The target is a DRBM domain-containing protein from Polyporales fungi, or possibly one domain of it. The site spans two helices, a neighbouring stretch of strand and loop, and the C-terminal tail.

Target: MSLNDGTVALNNLLQQKNQLTLLSWEESRSGPHHAPLWTSICKINGQEIARGTGAAKYLARDMAAKAAHEYLTQAAAGQ

Starting nanobody: QVQLQESGGGLVQPGGSLRLSCAASGREFDSNVNSWFRQAPGKEREFVAVAIWQLGLFFYADSVQGRFTVSRDDAKNTVYLQMNSLKPEDTAVYYCAIKKFKGGRWVLDYWGQGTQVTVSS

Backbone model:
């Protein structure tokens, strides 16, 4: 598992169908400046499908993106 | 409870087109994920297409990309699979299904009886 795997995977999935424009993010920071907590919410067509948290923005976004990618790929699975 | 019935299958020559219908009966359904699968004799069930209506997202198997399109008519509670440029390898029983997201995963909630599509010269 490498850094940004979730973000790359999600972008590739949506770009394959020219649907990347439906993807948007809502992000916020909380906690003290030296120990921030980032929350990233992954939205498709304005609807939250996943969220993540982390000590840095890219970590929170990657967590949300991994969850979003799994959500979408499982919807497409034959099972 | 929802019952799904596929129709529109048949025999068609290579290069031809068919439109499959998936009609829901019983309670009305909405805002669900609709999927199409197919199974040919001696082969495992194969994913064909999925529509995530509320998100405006559609995914297709590589083997049908560009040839098949999912649509629906909300007033009729009917989902369609438009199949163009049909090939002999598209020969299979086609099933429509409804998926729901439960407990952190997608599960098949309802599926139909299937309709046969045969592509042969």
């Amino acid at each position: 598992m490498s850094l940004n795997d979730g973000t790359v995977a999600l972008n590739n999935l949506l770009q394959q169908k020219n649907q990347l424009t439906l993807l948007s993010w809502e992000e916020s920071r909380s906690g003290p400046h030296h120990a921030p907590l980032w929350t990233s919410i992954c939205k498709i067509n304005g609807q939250e499908i996943a969220r993540g948290t982390g000590a840095a923005k890219y970590l929170a976004r990657d967590m949300a993106a991994k969850a979003a990618h799994e959500y979408l790929t499982q919807a497409a699975a034959g099972q | 409870q929802v019952q799904l019935q596929e129709s529109g299958g048949g025999l068609v020559q290579p290069g031809g087109s068919l439109r499959l219908s998936c009609a829901a009966s019983g309670r009305e359904f909405d805002s669900n994920v609709n999927s199409w699968f197919r199974q040919a004799p001696g082969k495992e069930r194969e994913f064909v297409a999925v529509a995530i209506w509320q998100l405006g997202l559609f995914f297709y198997a590589d083997s049908v990309q560009g040839r098949f399109t999912v649509s629906r008519d909300d007033a009729k509670n009917t989902v369609y699979l438009q199949m163009n440029s049909l090939k002999p390898e598209d020969t299979a029983v086609y099933y429509c299904a409804i998926k729901k997201f439960k407990g952190g995963r997608w599960v098949l909630d309802y599926w139909g009886q299937g309709t046969q599509v045969t592509v042969s010269s």

All structures and binding effects here, however plausible, are computed rather than measured. Numbering runs sequentially along each chain, without an antibody scheme. Each mutant is built on, and compared with, the baseline, meaning the best design so far. Replacements are always in the binder.

## Mutant 1: G56L, F101Y

G56 in CDR2 only grazes target Q19, L22 and N45, while F101 in CDR3 rests against target Y71. The modelled interaction gets stronger, and both replacements are kept. L56 meets N45 and makes a backbone hydrogen bond to Q19, while Y101 stays on Y71. Leucine may fill space and steady the loop, though its effect is not isolated.

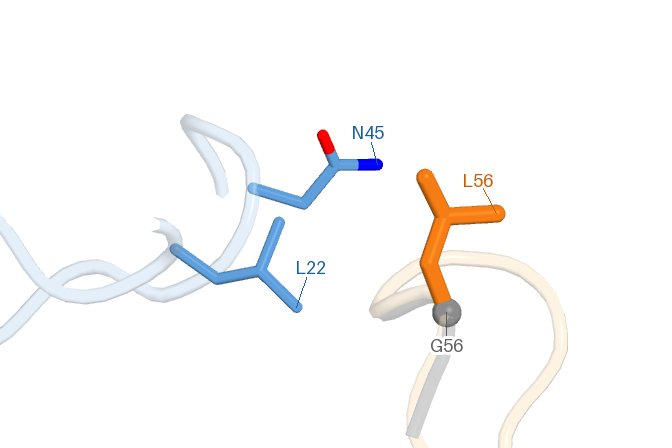
G56L beside target L22 and N45, with the old residue gray, the new one orange and target residues blue. Each close-up shows one of several predicted models, with close polar atoms joined by dashes; the text counts only contacts that most of the models share.

## Mutant 2: L56G, F58T, L108I

L56 contacts target Q19 and N45, F58 brushes target K17 and Q19, and L108 lies against target Q79. Predicted binding is about the same, so the baseline stands. G56 loses N45 but retains the Q19 bond, which needs no side chain. T58 and I108 make only marginal contact.

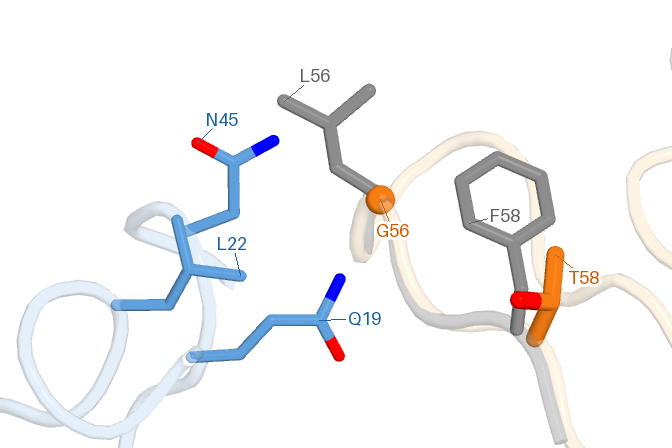
L56G and F58T with target Q19, L22 and N45.

## Mutant 3: V50E, W106F

V50 covers target A75 and A76. W106 lies across target Y71, Q74 and A75 and hydrogen-bonds to the Y71 backbone. The pair comes out far behind in the prediction and is dropped. No reliable pose emerges, but burying a charge against alanines and removing the indole's hydrogen-bond donor could each be costly.

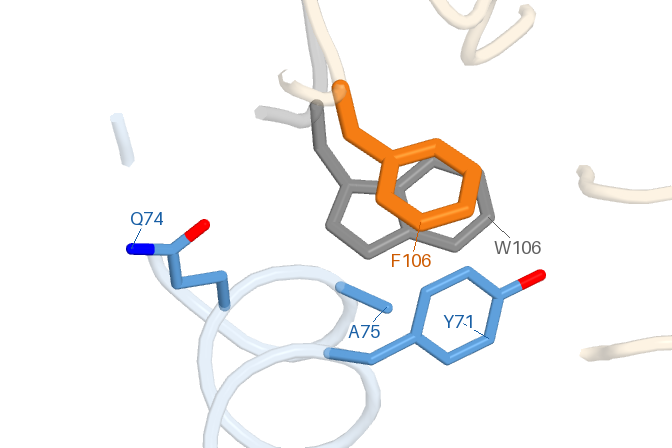
W106F overlaid on the earlier pose, with target Y71, Q74 and A75.

## Mutant 4: I52Q, R105G

I52 lightly touches target L72 and A75, and R105 just reaches target Q74. These replacements are predicted to weaken binding greatly and are discarded. The binder cannot be placed with confidence. Glutamine may suit that nonpolar patch poorly, or glycine may loosen CDR3.

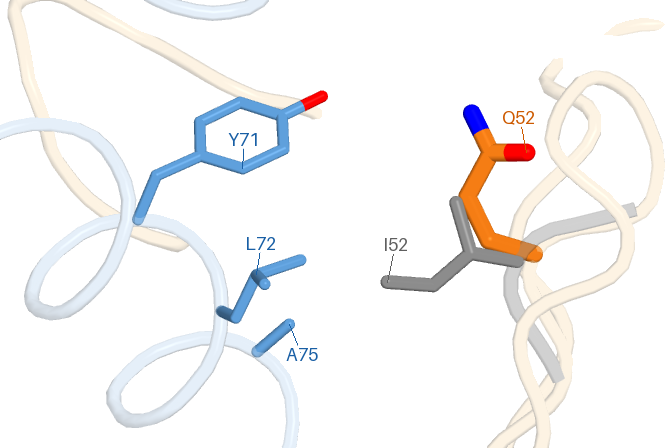
I52Q overlaid on the earlier pose, with target Y71, L72 and A75.

## Mutant 5: D30S, Q54A, K99R

D30 has no consistent target contact, Q54 makes a backbone hydrogen bond to target N45, and K99 bonds to the target backbone at A75 and A77. This mutant comes out ahead in the prediction and becomes the baseline.

R99 bonds to the backbone of Q74 and A75 and presses against A75 and G78. A54 keeps the N45 bond, and binder F58 gains a backbone bond to target K17. Arginine is the likeliest contributor, since its broad guanidinium group can reach several carbonyls at a helix end, but all three changed together.

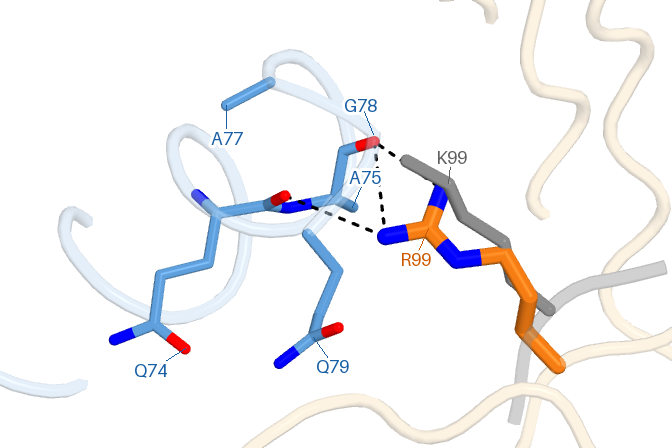
K99R with target Q74, A75, A77, G78 and Q79.

## Mutant 6: F29S, W53F

Neither F29 nor W53 holds a steady contact with the target. The modelled interaction gets much weaker, so both stay as they were. The new residues make no steady contact either, but binder L57 loses target L14 and the F58 bond to K17 disappears. Direct contacts do not explain this; the original aromatics may support the loops.

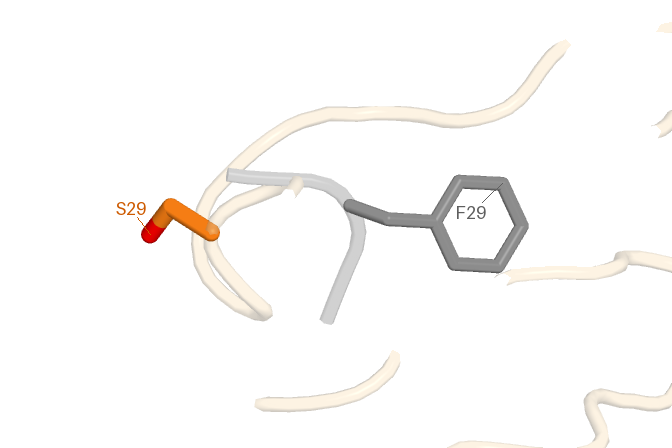
F29S, with the old binder overlaid on the new pose and no target residue close enough to draw.

## Mutant 7: I52W, Y101W

I52 skims target Y71, L72 and A75, and Y101 sits on Y71. The prediction is essentially unchanged, and neither replacement is kept. W52 now fits against all three residues, while W101 adds target Q74 and a hydrogen bond to target E70. Losses elsewhere, including binder L57 against target I44, may offset these gains.

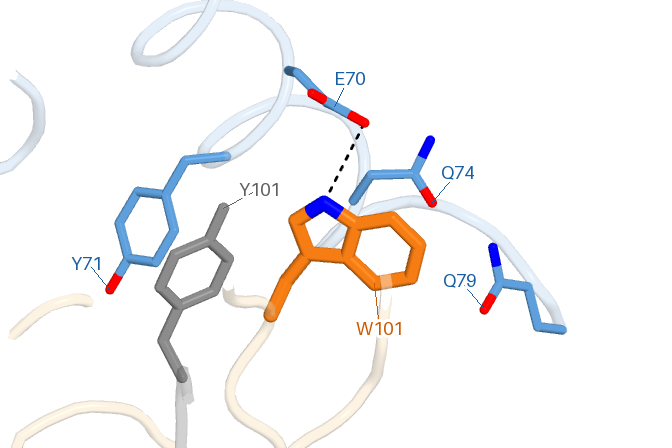
Y101W with target E70, Y71, Q74 and Q79.

## Mutant 8: S31D, F58W, K102E, V107T

Of these positions, only F58 steadily engages the target, through its backbone bond to K17. The set is predicted to strengthen binding, and all four carry forward. W58 preserves that bond, and neighbouring L57 gains contact with K17. A subtle loop shift or the more negative charge might help, but the contacts single out no replacement.

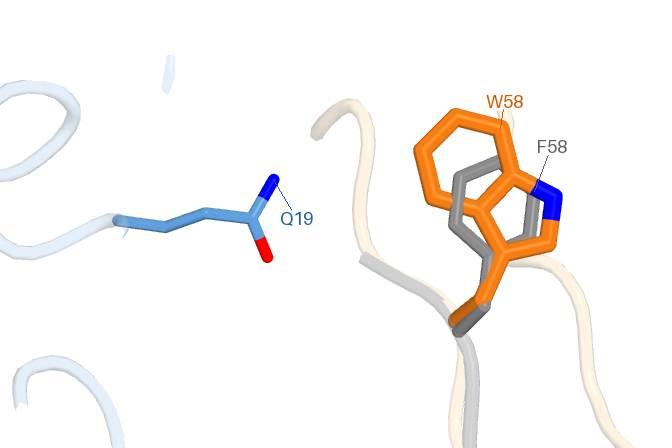
F58W beside target Q19.

## Mutant 9: F59A, R99K

F59 bridges the target helices through L13, K17, L72 and A76, while R99 bonds to the target backbone at A75 and Q79. Predicted binding falls sharply, and the baseline holds. There is no trustworthy pose to inspect. Alanine probably leaves a hydrophobic gap, and lysine may add to the loss.

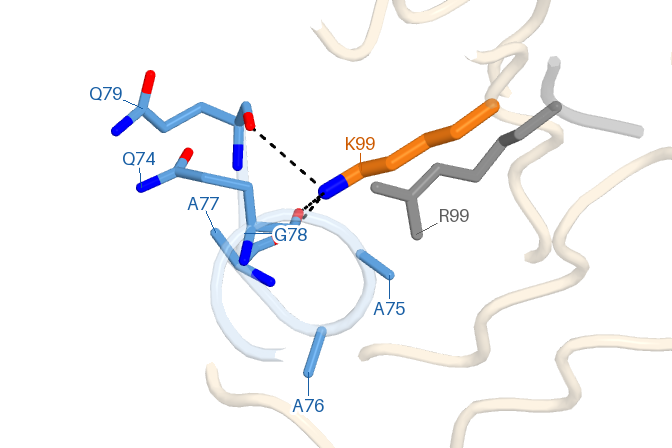
R99K with target residues Q74 through Q79.

## Mutant 10: L57I, R99Y

L57 nestles among target L14, K17, Q19, I44 and L72, and R99 holds the helix end. The mutant lands far behind in the prediction and is set aside. Its pose is uncertain. Tyrosine cannot reproduce arginine's charge or spread of hydrogen bonds, and isoleucine's branching may fit the pocket less well.

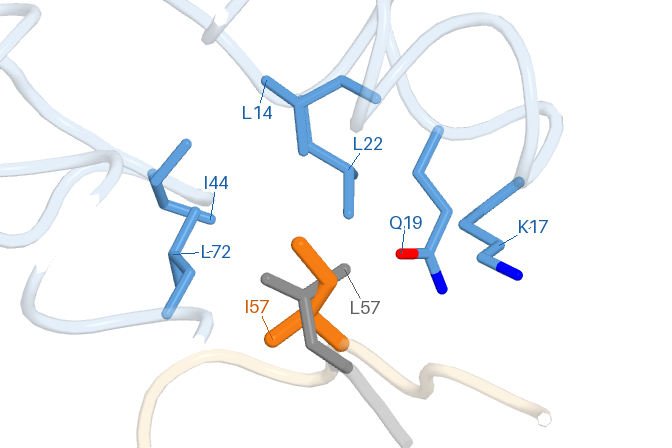
L57I among target L14, K17, Q19, L22, I44 and L72.

## Mutant 11: N34P, L56G, W58T, R99K

N34 has no stable target contact. L56 engages target Q19 and N45, W58 target K17, and R99 the helix end. The modelled interaction becomes far weaker, and nothing is kept. The backbone bonds at binder positions 54, 56 and 58 all vanish, although K99 still bonds to the target. CDR2 seems to lose its seating, and proline might also distort the fold.

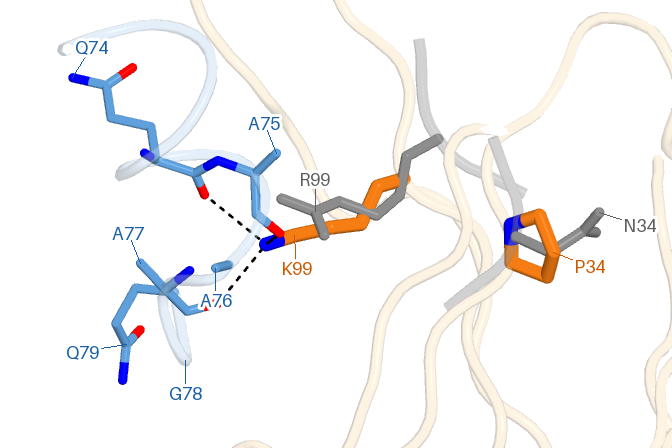
R99K and N34P, with target residues Q74 through Q79.

## Mutant 12: L108I, D109A

In this baseline, neither CDR3 residue touches the target consistently. The prediction puts the mutant ahead, making it the new baseline. I108 and A109 also lack steady target contacts, so the interface offers no clear explanation. An effect on loop shape is possible.

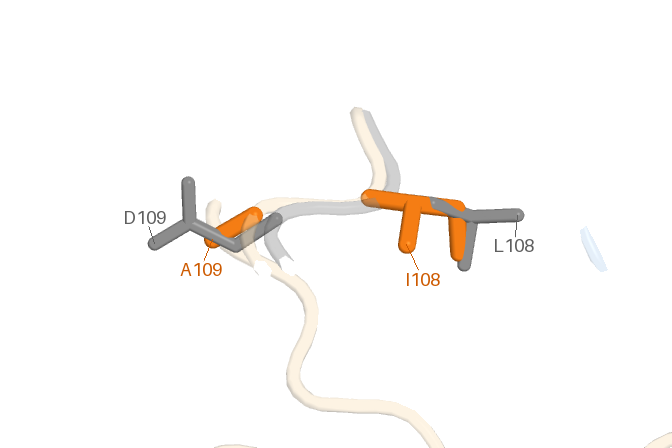
L108I and D109A, with no target residue close enough to draw.

## Mutant 13: L56F, L57I

L56 contacts target Q19 and N45, while L57 fills the pocket around target L14, I44 and L72. Computed binding stays about level, leaving the baseline in place. F56 keeps the Q19 bond and trades N45 for target L22, and I57 retains only I44 and L72. This tolerance points toward R99Y as the main problem in mutant 10, unless F56 compensates here.

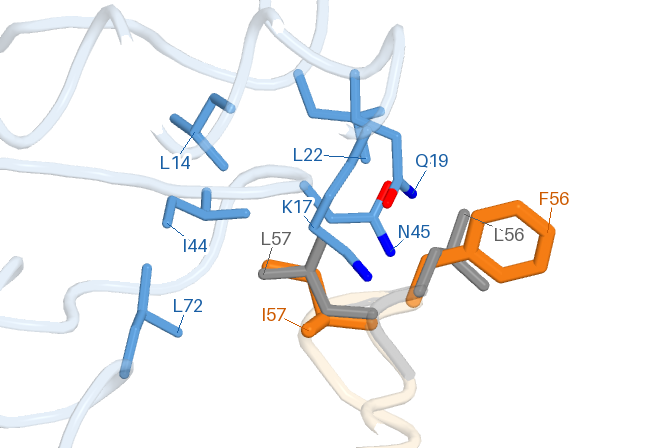
L57I and L56F with target L14, K17, Q19, L22, I44, N45 and L72.

## Mutant 14: L56G, R99K

L56 bonds to target Q19 and leans on N45; R99 bonds to the target backbone at Q74, A75 and Q79. Reverting both is predicted to weaken binding severely, so L56 and R99 remain. G56 loses the Q19 bond, W58 loses its K17 bond, and K99 bonds to A75 and A77 without arginine's packing. Because mutant 2 tolerates G56 alongside K99, the cost probably depends on the surrounding sequence.

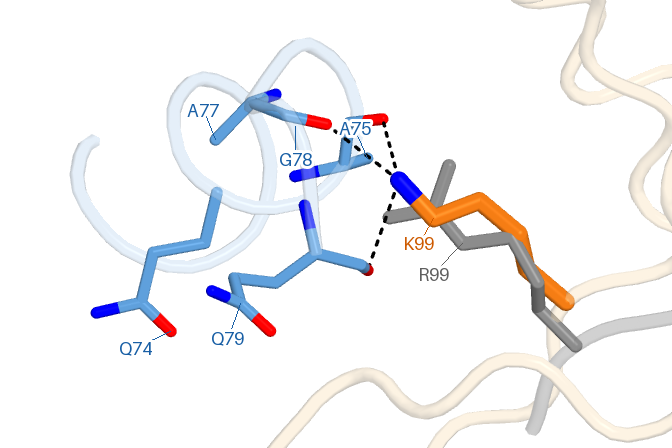
R99K with target Q74, A75, A77, G78 and Q79.

## Mutant 15: L56K, F59R

L56 sits against target N45, and F59 covers target L13, K17, L72 and A76. The prediction is far poorer, and the pair is rejected. No dependable pose results. Arginine would bring positive charge onto a largely hydrophobic patch beside K17, a plausible penalty, though K56 may share the blame.

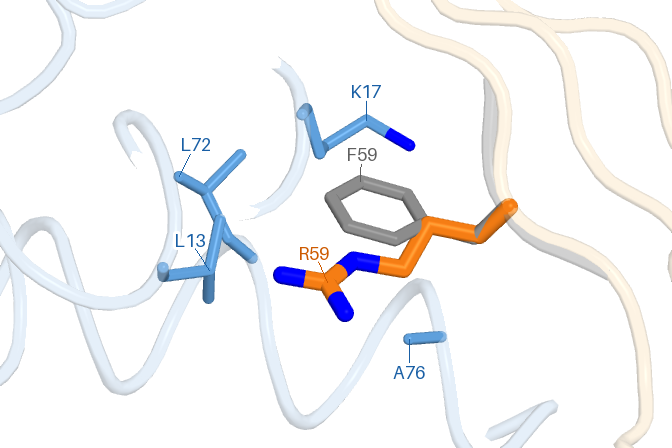
F59R overlaid on the earlier pose, with target L13, K17, L72 and A76.

## Mutant 16: L57F, Y101R, R105K

L57 occupies its pocket, Y101 rests on target Y71, and R105 grazes target Q74. Modelled binding weakens greatly, and the baseline is retained. F57 reaches only target L14 and L72, and binder F59 loses L72. R101 still meets Y71, while K105 has no steady contact. The ring at 57 may be too bulky, though losing the aromatic at 101 could also matter.

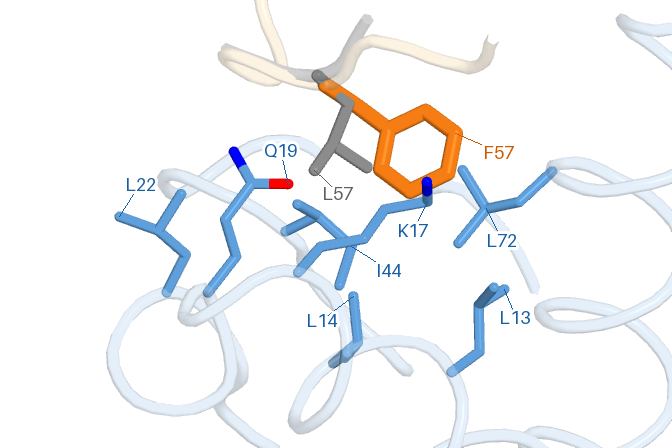
L57F among target L13, L14, K17, Q19, L22, I44 and L72.

## What the predictions favor

The best design is mutant 12, far ahead of the start in predicted binding. It carries D30S, S31D, Q54A, G56L, F58W, K99R, F101Y, K102E, V107T, L108I and D109A.

Final nanobody: QVQLQESGGGLVQPGGSLRLSCAASGREFSDNVNSWFRQAPGKEREFVAVAIWALLLWFYADSVQGRFTVSRDDAKNTVYLQMNSLKPEDTAVYYCAIRKYEGGRWTIAYWGQGTQVTVSS

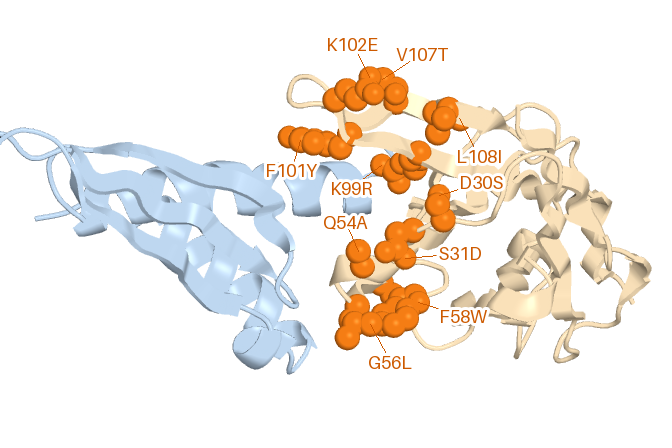
The final complex, with the target pale blue, the binder pale orange and side chains that differ from the start as orange spheres.

The predictions favor a hydrophobic CDR2, with L55 against target I44, Q47, I49 and Y71, a leucine-sized aliphatic at 57, and F59 spanning the helices. Binder positions 54, 56 and 58 add backbone hydrogen bonds to target N45, Q19 and K17, respectively, and either leucine or phenylalanine appears workable at 56.

In CDR3, they favor arginine at 99 for the target's helix end, with the aromatics Y101 and W106 around target Y71. Framework F37 and F47 cover the target's tail.

Since every mutant combines replacements, the warnings are inferences. The predictions argue against charge at binder 50 or 59, a small residue at 59, glutamine at 52, phenylalanine at 57 or 106, and giving up R99. They also favor leaving F29 and W53 in place, even though neither steadily touches the target.